User: The target is a DUF3127 domain-containing protein from Prevotella. The site mixes hydrophobic side chains on its strands with acidic residues and exposed backbone groups. How does a nanobody cover the greasy parts without stranding the polar ones?

Target sequence: MEDLENVVFKVKALQPVVKGISQRDGQAWQRRDVVLEAEENVVYPDALVATLHGSMIEKFTLQEGDRLKVSLHYGVRQWQDRWFNDIRIIKFERV

Starting nanobody: DVQLQASGGGSVQAGGSLRLSCVASQNISNFPTVGWYRQVPGSQRERVALIFLNIRSYAGSVEGRFTISRDNAKNSIYLQMNNLKPEDSAVYYCRAKGGGDYWGQGTQVTVSS

A model of the two together, with the target as the first chain:
């Protein structure tokens, strides 16, 4: 389910790809956090962190400054007894 | 199960202003996405403005003229429309997305030359 549909953001920052192996089924997984900046005509536009998962990371090479039309899913995750927002990129394309 | 009631539309001359309101029947303050869309007969509904978490986004044709806001105490979503143009004439629909995807019934905006 998409909570935000086809909105253009600018890539402000890219975090390293993080990889691992699932203990449940032995499948490789990967994720990459992307800082998405709103396209606003202000000095400090608002931004959020959203995550690419799996093969979406390999769709094309992202660079800081790229303009992406994205769809996002808003979720939460728990880690070490803390709750965090988990915004996932479901679809994206270069503009 | 969430009902959205849109209001505030009407007729106005070009250059005028209108403020649209949308009141939800249940608490939607935790919904990550709220917005306004518009539709001219025979065309697809287009996004005008939205709030996603802390991000506001506007269609290019309305940027600088329209301002979306929400008031959690009143369980309401607003669209302030300034410097209206005939091209802004449409039925305006509010939308709220959270656990579900809910739409208002629409309110007509008519801008005359």
């Amino acid at each position: 389910m998409e909570d935000l549909e086809n909105v253009v953001f600018k890539v402000k920052a890219l975090q390293p790809v993080v990889k691992g192996i699932s203990q449940r089924d032995g499948q490789a997984w990967q994720r990459r956090d992307v800082v998405l900046e709103a396209e606003e005509n202000v000095v400090y536009p608002d931004a959020l962190v959203a995550t690419l998962h799996g093969s979406m990371i390999e769709k094309f090479t992202l660079q800081e400054g790229d303009r992406l039309k994205v769809s996002l899913h808003y979720g939460v995750r728990q880690w070490q007894d803390r709750w965090f927002n988990d915004i996932r990129i479901i679809k994206f394309e270069r503009v | 199960d969430v009902q959205l009631q849109a209001s505030g539309g009407g007729s106005v001359q070009a250059g005028g202003s209108l403020r649209l309101s949308c009141v939800a029947s249940q608490n939607i303050s935790n919904f990550p996405t709220v917005g306004w869309y518009r539709q001219v007969p025979g065309s697809q509904r287009e996004r005008v403005a939205l709030i996603f978490l802390n991000i506001r986004s506007y269609a290019g044709s309305v940027e600088g003229r329209f301002t979306i806001s929400r008031d959690n105490a009143k369980n309401s979503i607003y669209l302030q429309m300034n410097n209206l143009k005939p091209e802004d004439s449409a039925v305006y629909y509010c939308r709220a997305k959270g656990g579900g995807d809910y739409w208002g019934q629409g309110t007509q905006v008519t801008v005359s030359s």

Advisor: Burying hydrophobic surface is generally favorable, but polar groups that lose water need new partners. All structures and binding outcomes here are computed predictions, with no measurements behind them. Numbering runs sequentially along each chain, without an antibody scheme.

At the start, the binder's CDR2 residues Leu50, Phe52, Leu53 and Ile55 cover a target patch that includes Leu4, Phe9, Leu48, Leu72, Tyr74 and Ile87. The binder's Thr33, Arg47, Asn54 and Lys97 hydrogen-bond to target backbone, and its Arg95 forms a salt bridge with target Glu5.

User: What does Gly98Leu do in the binder's CDR3?

Advisor: The predicted effect is positive, and this variant becomes the working design. Glycine only grazes target Asp3, whereas leucine rests against target Tyr74, plausibly burying more hydrophobic surface. Elsewhere, binder Thr33 and Tyr37 gain contacts with target Asp3 and Met1 respectively, while hydrogen bonds to the target backbone at Asn6 and Glu2 disappear.

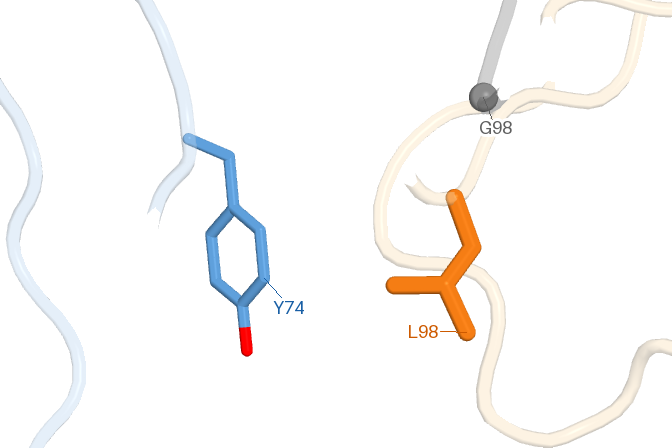
Gly98Leu beside target Tyr74, with the old side chain gray, the new one orange and target residues blue. In every panel, a dashed line is a polar contact in that particular model; some don't hold up in repeat predictions, and the text doesn't count them.

User: And Ser57Ile, in CDR2?

Advisor: This edit has a positive predicted effect and is carried forward. Serine meets only target Val7, while isoleucine also reaches Leu4, so a branched hydrocarbon seems to suit these nonpolar strand residues. The contacts just gained by binder Thr33 and Tyr37 go, but Pro32 meets target Asp3, and the binder's bonds to target Asn6 and Glu5 return.

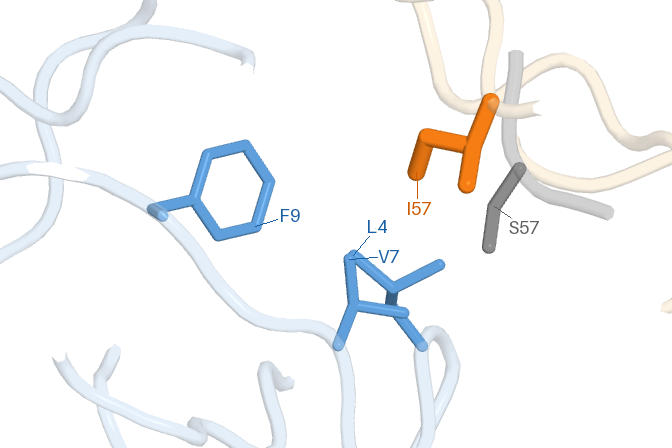
Ser57Ile with target Leu4, Val7 and Phe9.

User: How does Thr33Tyr fare in CDR1?

Advisor: Its predicted effect is negative, so threonine stays. Threonine hydrogen-bonds to the backbone of target Asp3. Tyrosine lies against Asp3 and Leu4 without that bond, and binder Pro32 loses touch with Asp3. The added surface apparently does not repay the lost polar contact.

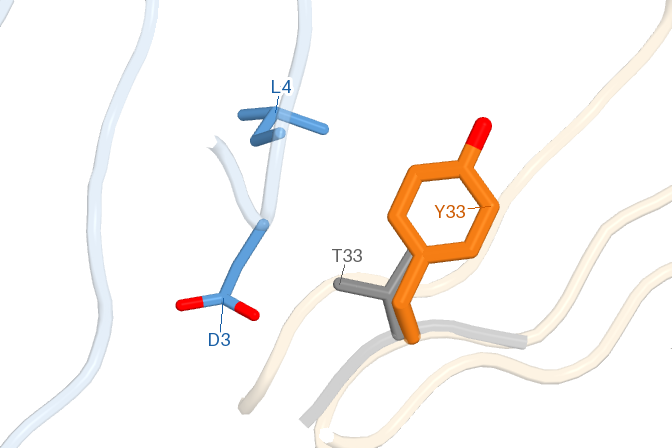
Thr33Tyr with target Asp3 and Leu4.

User: What about Leu53Pro in CDR2?

Advisor: The effect is predicted to be negative, and the edit is dropped. Leucine spans target Tyr74 and Ile87, but proline keeps only Tyr74. Its compact ring probably leaves part of the hydrophobic patch uncovered, and may also constrain the loop.

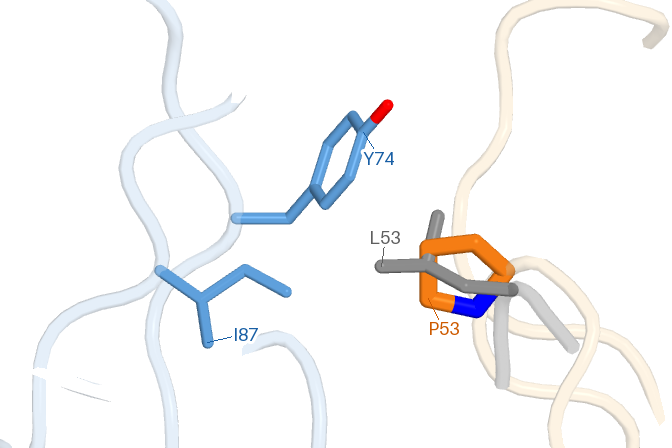
Leu53Pro near target Tyr74 and Ile87.

User: Next door, what happens with Phe52Trp?

Advisor: The predicted effect is strongly negative, so the working design keeps phenylalanine. That ring sits among target Asp3, Leu4, Leu48, Leu72 and Tyr74, and tryptophan gives up Asp3 and Leu48. Binder Pro32 and Thr33 also lose their contacts, suggesting that the larger ring dislodges CDR1. New bonds between binder Arg56 and target Asp46 do not compensate.

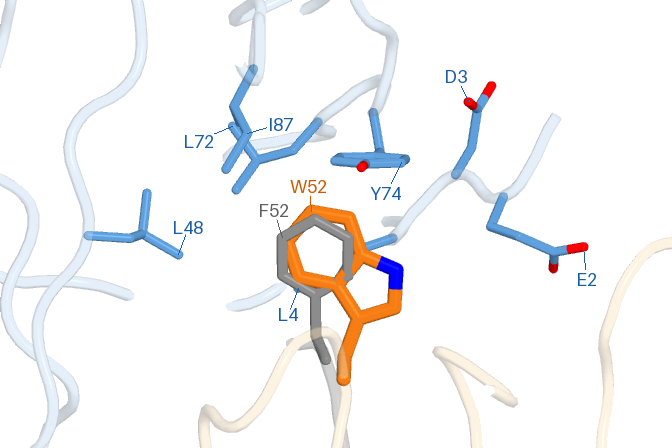
Phe52Trp among target residues including Asp3, Leu4, Leu48, Leu72 and Tyr74.

User: What does Thr33Arg do in CDR1?

Advisor: It has a large negative predicted effect and is set aside. Threonine bonds to the backbone of target Asp3, but the arginine variant cannot be placed reliably, so its contacts are unknown. A long side chain may fit poorly here despite the nearby acids.

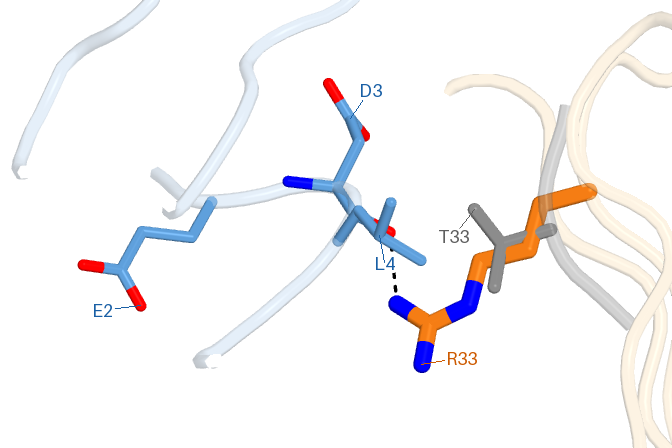
Thr33Arg with target Glu2, Asp3 and Leu4.

User: And Asn54Arg, in CDR2?

Advisor: Here the predicted effect is negative, and asparagine remains. Its hydrogen bond to the backbone of target Ala47 is exchanged for a salt bridge with Asp46, while binder Ile55 gains contact with target Phe9. The backbone bond seems to be worth more than the charge pair.

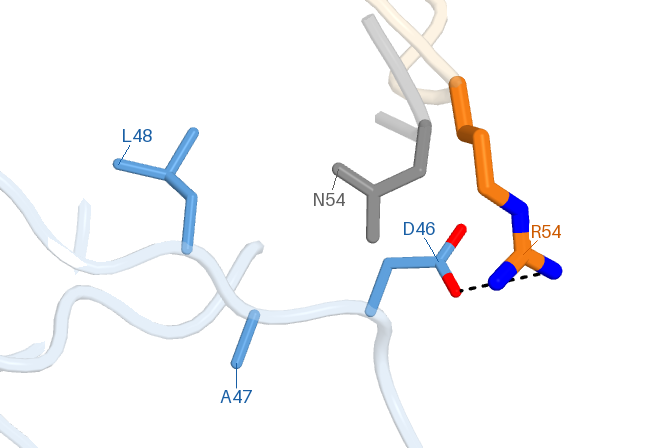
Asn54Arg beside target Asp46, Ala47 and Leu48.

User: How does Ile57Met, in the same loop, compare with the working design?

Advisor: The prediction shows a negative effect, so isoleucine stays. Isoleucine touches target Leu4 and Val7, whereas methionine touches Val7 and Phe9. Both are hydrophobic, which suggests that shape, and reaching Leu4, matter too.

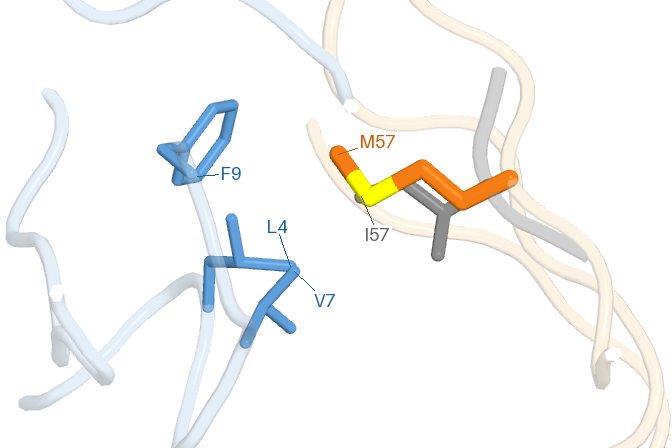
Ile57Met with target Leu4, Val7 and Phe9.

User: What comes of Pro32Asn in CDR1?

Advisor: A negative effect is predicted, and proline is retained. Asparagine keeps proline's contacts with target Asp3 and Tyr74 and adds a hydrogen bond to Asp3. Binder Lys97 trades its Asp3 contact for a salt bridge with target Glu5, and binder Arg47 meets target Val7. These contacts do not explain the result, though losing proline's rigidity might.

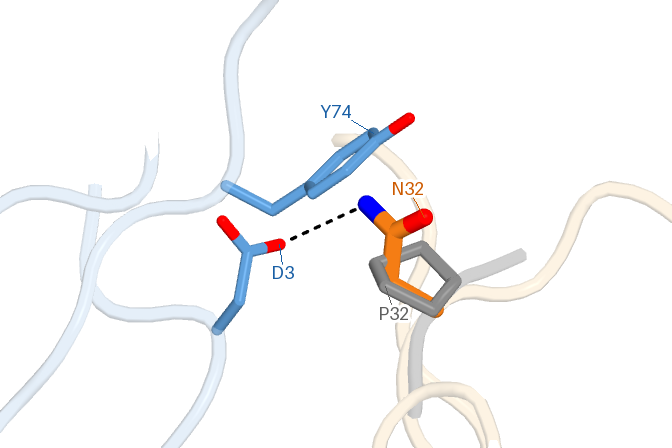
Pro32Asn near target Asp3 and Tyr74.

User: What about Ile57Asn in CDR2?

Advisor: Its predicted effect is negative, leaving the working design unchanged. Asparagine keeps target Val7 but loses Leu4. Binder Ile55 picks up target Phe9 and Ala38, and binder Pro32 leaves target Asp3. Serine, methionine and asparagine all miss Leu4 and all trail isoleucine, so that contact is the likely difference.

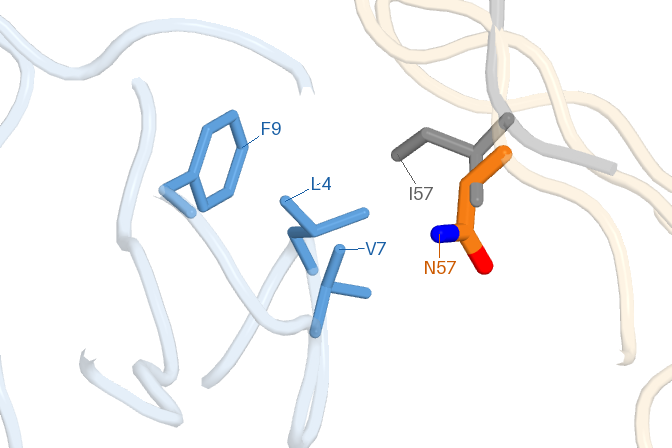
Ile57Asn with target Leu4, Val7 and Phe9.

User: And Ile55Val, also in CDR2?

Advisor: The predicted effect is positive, and valine joins the working design. It keeps isoleucine's contacts with target Asp46, Ala47 and Leu48 and adds Phe9. Binder Arg56 gains a backbone hydrogen bond and a salt bridge with target Asp46, and binder Tyr58 settles against target Glu40. The smaller side chain may let the loop seat more closely.

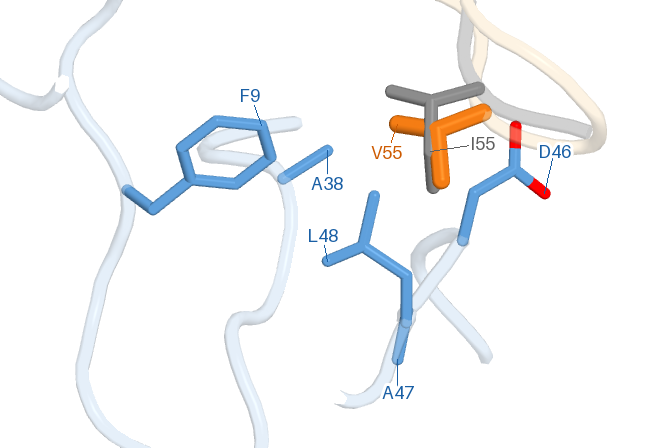
Ile55Val among target Phe9, Ala38, Asp46, Ala47 and Leu48.

User: How does Thr33Ile fare in CDR1?

Advisor: The effect is strongly negative in the prediction, so the edit is discarded. Isoleucine touches target Asp3 but loses threonine's bond to its backbone. Binder Lys97 gains a salt bridge with Asp3, yet binder Pro32 and Phe52 lose that residue, and Tyr58 leaves target Glu40. With tyrosine and arginine also faring worse, this position appears to need a small hydrogen-bonding side chain.

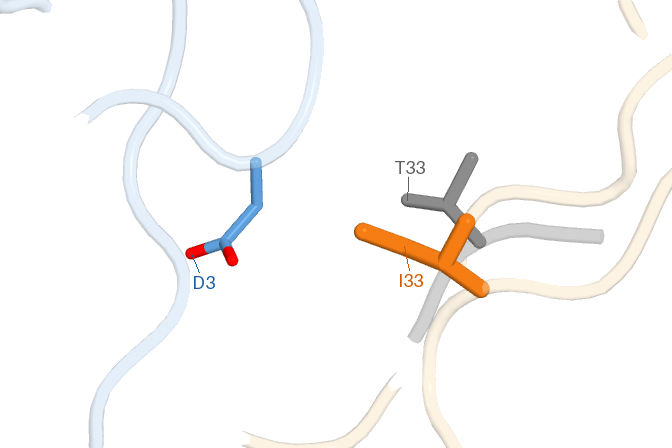
Thr33Ile beside target Asp3.

User: What does Gly99Arg do in CDR3?

Advisor: The predicted effect is about neutral, and glycine stays. Glycine just brushes target Met1, and arginine scarcely reaches target Asp3. The position probably lies too far toward the rim for the charge to matter.

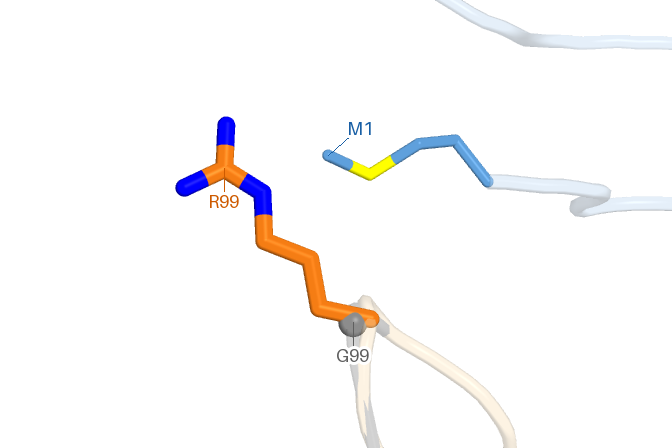
Gly99Arg with target Met1.

User: And Asn54Lys, in CDR2?

Advisor: A large negative effect is predicted, and lysine is not kept. The hydrogen bond to the backbone of target Ala47 vanishes, leaving only a glancing contact with Asp46. Arginine loses the same bond but forms a salt bridge, which may explain its smaller penalty.

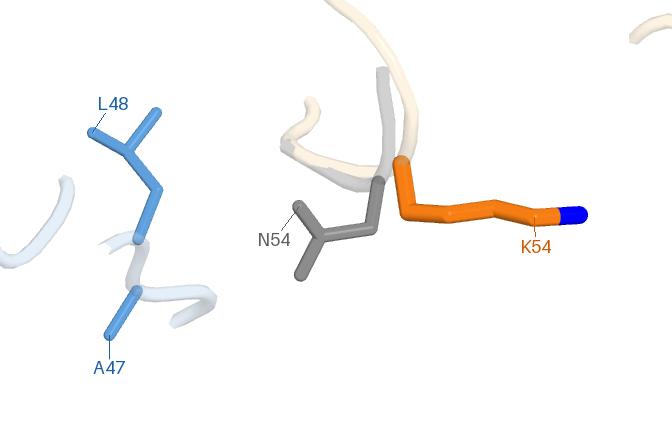
Asn54Lys near target Ala47 and Leu48.

User: What happens with Asn54His in CDR2 and Leu98Arg in CDR3 together?

Advisor: Their joint predicted effect is positive, and both enter the working design. Histidine preserves asparagine's bond to the backbone of target Ala47 and also leans against Leu48. Binder Leu98 has no consistent target contact by this stage, and arginine there only skims target Asp3. The contacts make histidine a plausible contributor, but neither edit appears alone, so the credit cannot be assigned.

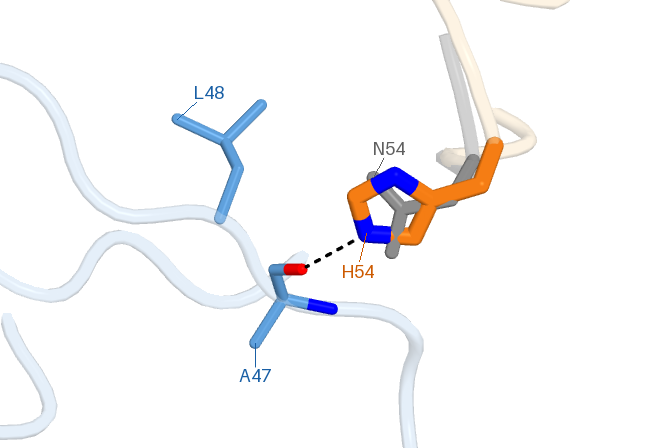
Asn54His with target Ala47 and Leu48.

User: What about Arg56Met in CDR2?

Advisor: The predicted effect is strongly negative, so arginine stays. It holds target Asp46 through a backbone hydrogen bond and a salt bridge, whereas the methionine variant has no dependable bound arrangement. Losing the charge pair is a likely cause, since methionine is neutral.

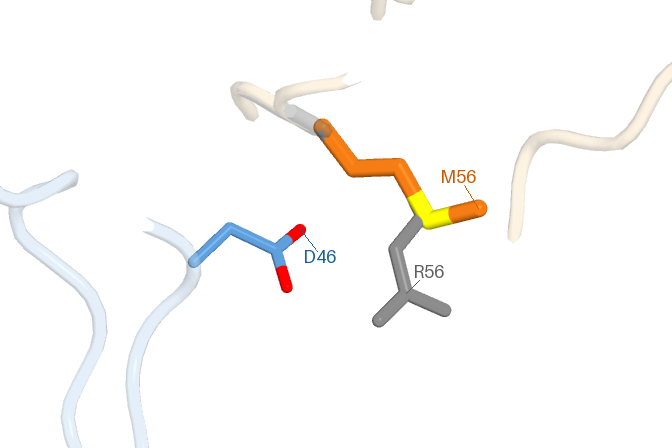
Arg56Met near target Asp46, with the variant laid onto the earlier design's pose.

User: Which design comes out best overall?

Advisor: The one carrying Asn54His, Ile55Val, Ser57Ile and Gly98Arg relative to the start. It is predicted to be far better than the starting nanobody, with a confidently modelled interface.

Final sequence: DVQLQASGGGSVQAGGSLRLSCVASQNISNFPTVGWYRQVPGSQRERVALIFLHVRIYAGSVEGRFTISRDNAKNSIYLQMNNLKPEDSAVYYCRAKRGGDYWGQGTQVTVSS

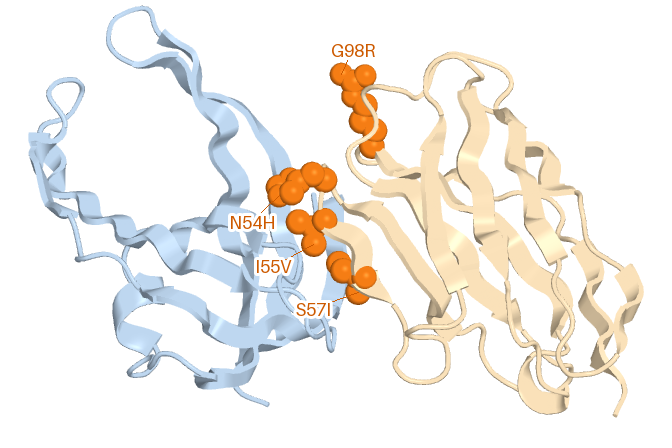
The whole final complex, with the target pale blue, the binder pale orange and side chains that differ from the start as orange spheres.

User: So what does this target want from a binder?

Advisor: The predictions favor a closely fitted hydrophobic CDR2. The binder needs a moderately sized ring at Phe52, the reach of Leu53 across target Tyr74 and Ile87, a compact Val55, and a branched Ile57 that meets target Leu4.

Around that core, they favor specific polar partners: binder Thr33 for the backbone of target Asp3, histidine or asparagine at binder position 54 for the backbone of target Ala47, and binder Arg56 for the charge of target Asp46. The binder's Pro32 is preferred over asparagine. Its Arg47, Arg95 and Lys97 supply further polar contacts, though no edit probes them, while positions 98 and 99 end up at the margin.

The predictions argue against extra bulk at binder positions 33 and 52, proline at 53, long cationic side chains at 54, and removing the charge at 56. Although the site is acidic, a new salt bridge appears to be a poor trade for an existing hydrogen bond to the target's backbone.